# Designing a minibinder against KdsC

The target is 3-deoxy-D-manno-octulosonate 8-phosphate phosphatase, KdsC.

Target sequence: MSVNDLPADIHERAARVRLAVFDVDGVLTDGRLWFAEDGRELKAFYVHDGLGLKRLLANGIEVAIITSRISHLVTERMAELGVAHVYQGQEHKLACFEKLCHALKLDPTQACYTGDDLPDLPVMRQVGLSIAVANAHPWVSEHAHWRTERAGGAGAVREVCDLLLRAQGKAEAELKNYL

Starting minibinder: MIVYEAKSKEKAEKIVKQFQAHLERAAKRRGKTFKIKSYTIEQDPEDPSRYEVTIILEKVRKQ

Folding the sequences together gives this model.
């Protein structure tokens, strides 16, 4: 769907976003847990999501990660991308989100949150734009403003990044940098 | 800035130690990436069982 075909409500919400917040497992990844034989966990990130996140940052849209798990792979990947707000081990994501908004002096209506499962709902119900990935639990999708066509770990996050840039009139300029 | 929540000071300190070890392994296997510039461990004044670990990274410069 092109930005010109977006519901006006979604376009308006996306245009206000100054902070894009993402879950990790099931959003930046496909939600599968991978264990190495030596007992270490593995994660697979999608490279298209990485560029999308970099382009948000370059256009003045802040990016944050809030996850209930702890993985140093997440820390390393986000550092590579230049994502400065990475919150791990967060048992109560809403409290974390509220502190983040306060620190950045942002109203929750200026944030979007992309999630896939029930622990994401408390935040999703507070943000100006809530997005469920294609593989999200149906109960999460039912309470989201928008649902991606792509699944987590397979381009859902890139789709969100592109949506925000298009809604804010930034997408054409970004493409021209590569033509 | 990377922030972790932990349920004890011991777990908070372990997070920092484990991440330092991870960075050292990554440097050996994939070359220099990042190092810990500084960190803090603070107890939540509203919940004494909750600790917040904040880690600041810096990119390792090529020489």
């Amino acid at each position: 769907m092109s930005v010109n075909d977006l519901p006006a409500d979604i376009h308006e919400r996306a245009a206000r976003v100054r902070l894009a917040v993402f879950d990790v497992d099931g959003v930046l990844t496909d939600g599968r847990l991978w264990f190495a034989e030596d007992g270490r966990e593995l994660k697979a990130f999608y490279v298209h999501d990485g560029l999308g996140l970099k382009r948000l940052l370059a256009n003045g849209i802040e990016v944050a990660i809030i996850t209930s798990r702890i993985s140093h792979l997440v820390t390393e990947r986000m550092a590579e991308l230049g994502v400065a707000h990475v919150y791990q081990g967060q048992e109560h994501k809403l409290a974390c989100f509220e502190k983040l908004c306060h620190a950045l002096k942002l109203d929750p209506t200026q944030a979007c949150y992309t999630g896939d499962d029930l622990p994401d709902l408390p935040v999703m119900r507070q943000v100006g734009l809530s997005i469920a990935v294609a593989n999200a639990h149906p109960w999460v999708s039912e309470h989201a403003h928008w649902r991606t066509e792509r699944a987590g770990g397979a381009g859902a996050v890139r789709e969100v990044c592109d949506l925000l840039l298009r809604a804010q009139g930034k997408a054409e300029a970004e493409l021209k940098n590569y033509l | 800035m990377i922030v972790y929540e932990a349920k004890s000071k011991e777990k908070a300190e372990k997070i920092v130690k484990q991440f330092q070890a991870h960075l050292e392994r990554a440097a050996k296997r994939r070359g220099k990436t990042f190092k810990i510039k500084s960190y803090t461990i603070e107890q939540d004044p509203e919940d004494p069982s909750r600790y917040e670990v904040t880690i600041i990274l810096e990119k390792v410069r090529k020489q």

Every structure and binding effect described here is a computed prediction, not a measurement.

## 1. Y4S

The starting design has no reliable modelled position on the target, so Tyr4, in its first strand, has no known partners. What happens if this ring gives way to a small serine?

Predicted binding is reduced. The mutant also lacks a settled position, leaving no contacts to explain the difference, and we keep the starting design.

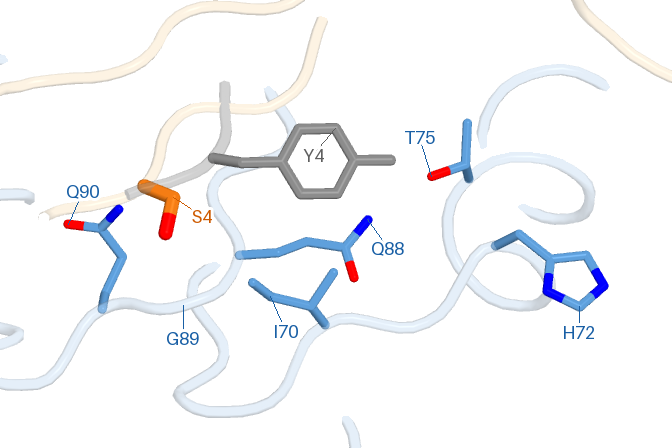
Y4S near target Ile70, His72, Thr75 and Gln88, with the old side chain gray, the new one orange and target residues blue. Throughout, dashed lines are the polar contacts of just the one model drawn; the text counts only contacts that most of the models share.

## 2. E5N and F19L

Glu5 in the binder's first strand and Phe19 in its helix likewise have no assignable contacts. What comes of a neutral asparagine at one and a leucine at the other?

By the model, this mutant is far more likely to bind, and it becomes the best design so far. It now docks, with Asn5 hydrogen-bonding backbone to backbone with target Gln88. Leu19 rests against target His72 and Thr75 and makes a backbone hydrogen bond to His72. Leucine may fit where phenylalanine could not, or losing a negative charge near target Glu91 may help; we cannot separate the two.

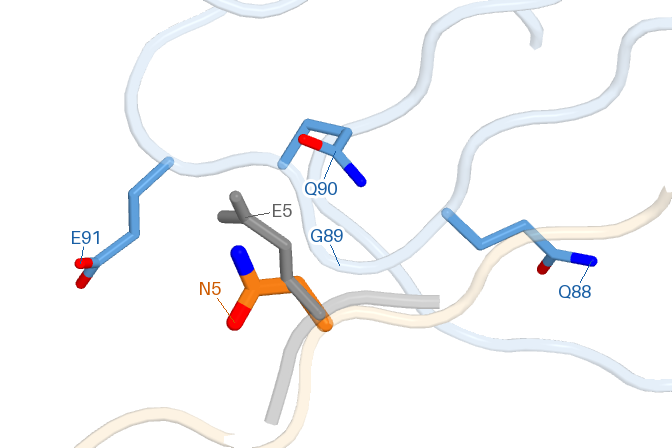
E5N beside target Gln88, Gly89, Gln90 and Glu91.

## 3. H22M and F34Y

Binder His22, in the helix, lies against target His72, Leu73 and Glu76 and hydrogen-bonds to Glu76. Phe34, in the second strand, covers target Ala79 and Glu80. How do methionine and tyrosine compare?

The pair is predicted to be damaging and is dropped. Met22 loses Leu73 and the hydrogen bond. Tyr34 gives up Glu80 but bonds to the Ala79 backbone, while binder Ile15 gains contact with target His72. Leaving Glu76 without its histidine partner is a plausible cost.

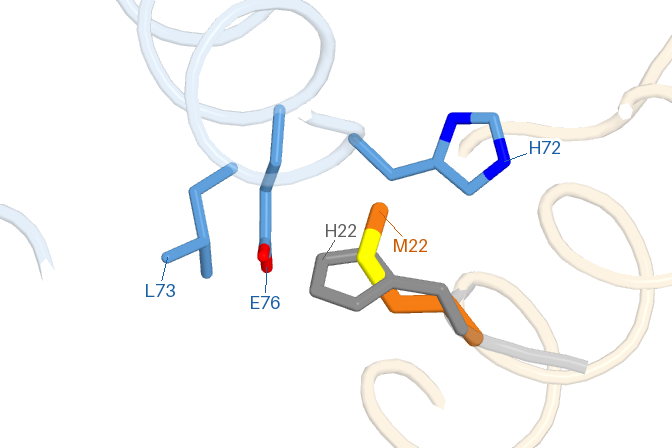
H22M with target His72, Leu73 and Glu76.

## 4. Y4T and H22I

In the docked design, binder Tyr4 nestles against target Ile70, His72 and Gln88 and hydrogen-bonds to His72 and Thr75. His22 bonds to target Glu76. What if both become β-branched residues?

Predicted binding is sharply reduced, so neither substitution stays. The model can no longer place the binder with confidence. Threonine lacks tyrosine's reach and isoleucine has no polar group, so either or both could be responsible.

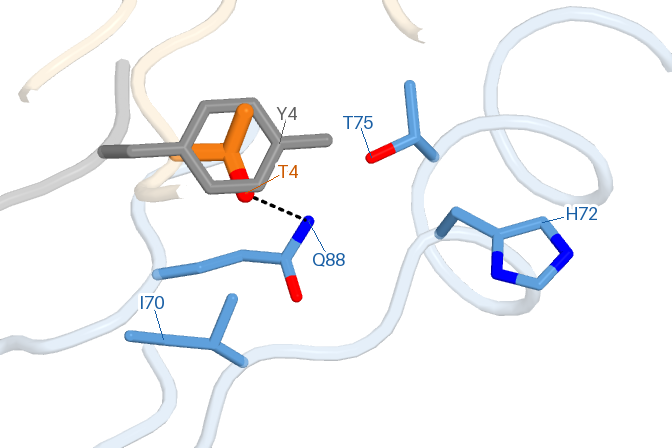
Y4T with target Ile70, His72, Thr75 and Gln88.

## 5. R30K and F34Y

Arg30, on the binder's helix, forms salt bridges with target Glu76 and Glu80, and Phe34 sits against target Ala79 and Glu80. What do their close relatives, lysine and tyrosine, do here?

They are predicted to be tolerated, without displacing the best design so far. Lys30 keeps both salt bridges, suggesting that positive charge is what counts. Tyr34 again trades Glu80 for a bond to the Ala79 backbone. This points toward H22M as the trouble in mutant 3, though it is never tested alone.

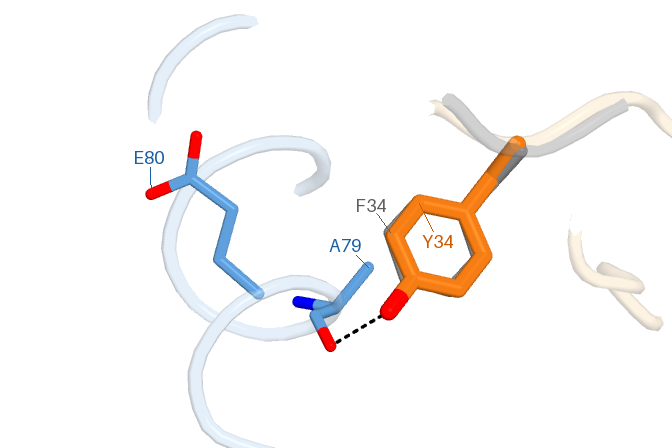
F34Y beside target Ala79 and Glu80.

## 6. N5H

Binder Asn5 holds target Gln88 through backbone hydrogen bonding. Does a histidine ring make a difference?

Predicted binding is essentially unchanged, and asparagine stays. His5 retains the bond and touches target Gln90, while binder Met1 loses contact with target Tyr87. A backbone interaction probably leaves some freedom in the side chain.

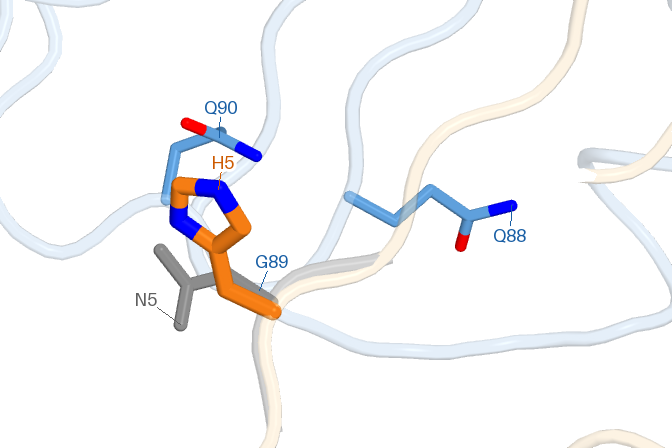
N5H beside target Gln88, Gly89 and Gln90.

## 7. V3L

Val3, in the binder's first strand, pairs its backbone with target Val86 and Gln88 and leans on Tyr87. What about the longer leucine?

The substitution is predicted to be tolerated, but is not adopted. Leu3 preserves all these contacts, so either aliphatic side chain seems adequate. Elsewhere, binder Arg50 gains a bond to the target's Gly89 backbone, and binder Ile2 loses contact with target Val86.

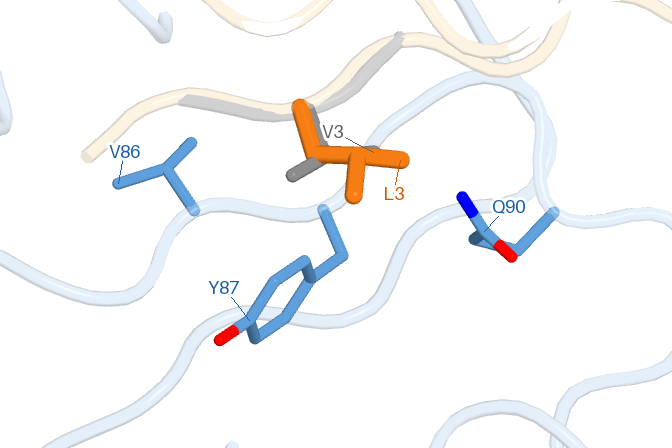
V3L with target Val86, Tyr87 and Gln90.

## 8. M1P

Binder Met1 makes backbone hydrogen bonds with target Ala84 and Val86 and touches Tyr87. How does proline fare at the tip of this strand?

It is predicted to be advantageous, giving a new best design so far. Pro1 keeps the Val86 bond and lies against both His85 and Tyr87 of the target. The Ala84 bond disappears, as does binder Ile2's contact with Val86. A rigid ring seated against aromatic side chains may outweigh those losses.

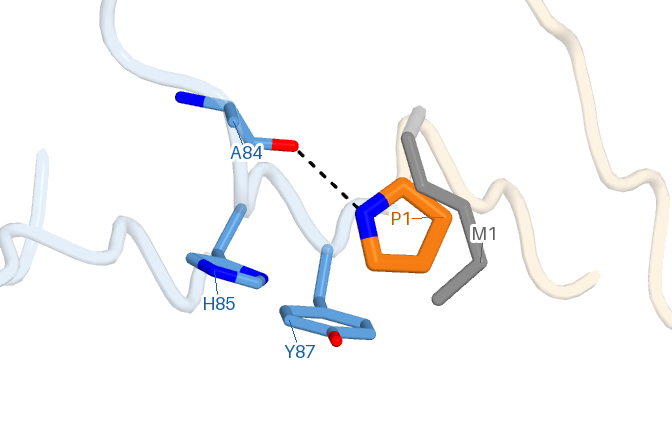
M1P with target Ala84, His85 and Tyr87.

## 9. E46S

Glu46, in a binder loop, only grazes target Lys99. What follows when serine removes its charge?

The model finds the mutant about as likely to bind, and glutamate remains. Ser46 is just as marginal a neighbour of Lys99, so the opposite charges were probably contributing little.

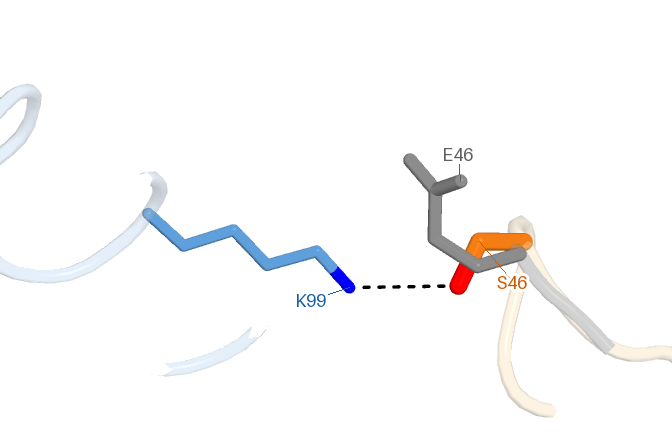
E46S near target Lys99.

## 10. L19S

Binder Leu19 rests on target His72 and Thr75, with a backbone bond to His72. Can a small polar side chain do this job?

Predicted binding is reduced, and we keep leucine. Ser19 hydrogen-bonds to His72 but loses the close packing. Binder Ile15 and Gln18 make new contacts with His72, yet Ile15 loses its backbone bond to it. Binder His22 also loses target Leu73, and Arg30 its salt bridge to target Glu76. Leucine's bulk may help seat the whole helix.

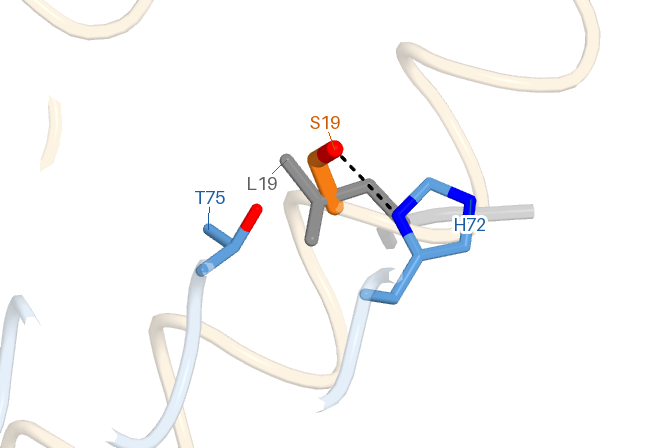
L19S with target His72 and Thr75.

## 11. L19D

Aspartate is branched like leucine, but charged. What happens when it takes Leu19's place against target His72 and Thr75?

By the model, the mutant is less likely to bind and is set aside. Asp19 touches both residues and hydrogen-bonds to His72, and binder Gln18 also engages that histidine. However, binder Tyr4 loses its contacts with His72, and Ile15 its backbone bond. A carboxylate here may disrupt the arrangement around the ring.

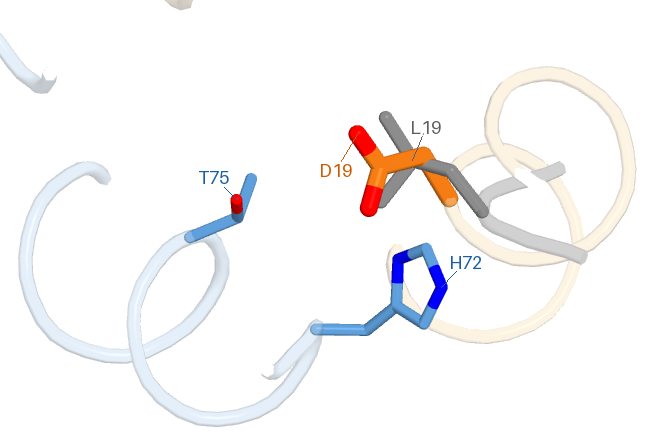
L19D with target His72 and Thr75.

## 12. Q18E and F34H

Gln18, on the binder's helix, just brushes target His72, while Phe34 covers target Ala79 and Glu80. What do glutamate and histidine bring?

Predicted binding stays about level, and neither is carried forward. Glu18 remains peripheral, and His34 keeps only Ala79. Binder Ile2 shifts from target Thr75 to Val86. Position 34 seems to accept several kinds of ring.

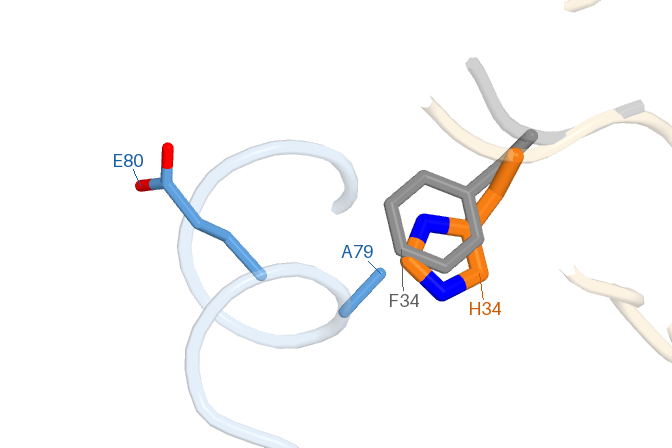
F34H beside target Ala79 and Glu80.

## 13. L19A

What if Leu19, lying against target His72 and Thr75, stays nonpolar but shrinks to helix-friendly alanine?

This is predicted to be severely damaging, so leucine stays. Ala19 scarcely reaches His72. Binder Tyr4 and Ile15 lose their hydrogen bonds to it, despite new contacts there from Ile15 and Gln18. Alanine offers neither leucine's bulk nor the side-chain hydrogen bonding of serine and aspartate, which may explain why it fares worse than all three.

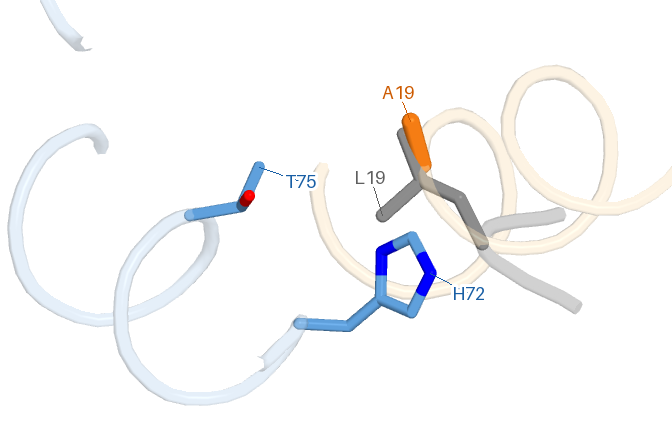
L19A with target His72 and Thr75.

## 14. I15Q and Q18E

On the binder's helix, Ile15 bonds through its backbone to target His72, which Gln18 touches only lightly. How does a more polar pair perform?

Predicted binding is reduced, and the pair is discarded. Gln15 contacts target Ile70 and loses the His72 bond. Glu18 settles against His72, and binder Lys7 gains a salt bridge with target Glu91. Since Q18E appears in the tolerated mutant 12, I15Q is the likelier cause, though it is not isolated.

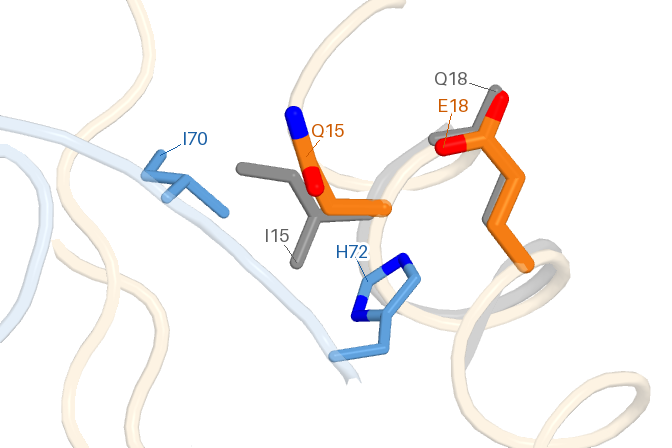
I15Q and Q18E with target Ile70 and His72.

## 15. A26I and E46D

Ala26 in the binder's helix hardly reaches target Glu76, and loop residue Glu46 hardly reaches target Lys99. What if the first grows and the second shortens?

The model rates this mutant less likely to bind, and it is not kept. Ile26 presses against Glu76, binder His22 loses target Leu73, and Asp46 has no stable partner. Since serine is tolerated at 46, crowding by isoleucine is a reasonable but unproven explanation.

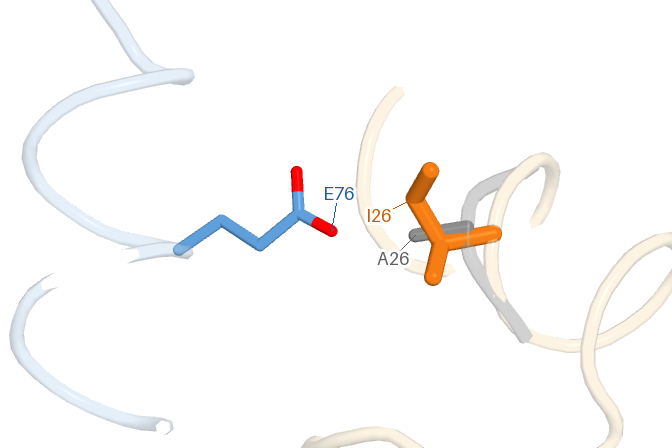
A26I beside target Glu76.

## What this target wants

The best design overall is mutant 8, carrying M1P, E5N and F19L. It has a confidently modelled interface and is predicted to be far more likely to bind than the start.

Final sequence: PIVYNAKSKEKAEKIVKQLQAHLERAAKRRGKTFKIKSYTIEQDPEDPSRYEVTIILEKVRKQ

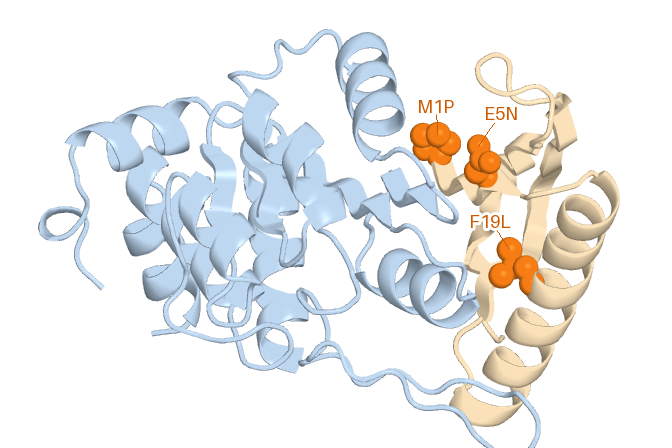
The final complex, with the target pale blue, the binder pale orange and the side chains that differ from the start as orange spheres.

The predictions favor a binder strand that pairs with the target's backbone at Val86 and Gln88. Along it, they favor proline at 1 against target His85 and Tyr87, valine or leucine at 3, and asparagine or histidine at 5. Tyr4 is worth keeping for its ring and its hydrogen bonds to target His72 and Thr75.

On the binder's helix, the clearest preference is for leucine at 19, against those same target residues. With less certainty, the predictions favor isoleucine at 15 and histidine at 22, the latter bonding to target Glu76. Arginine or lysine at 30 complements target Glu76 and Glu80, and a ring at 34 covers Ala79. Binder Arg50 and Glu52 add salt bridges to target Glu91 and Lys99, though neither is varied, while positions 18 and 46 look permissive.

The predictions argue against small or charged residues at 19, shrinking Tyr4, nonpolar replacements for His22 and, tentatively, bulk at 26. New contacts do not appear to compensate for disturbing the network around target His72.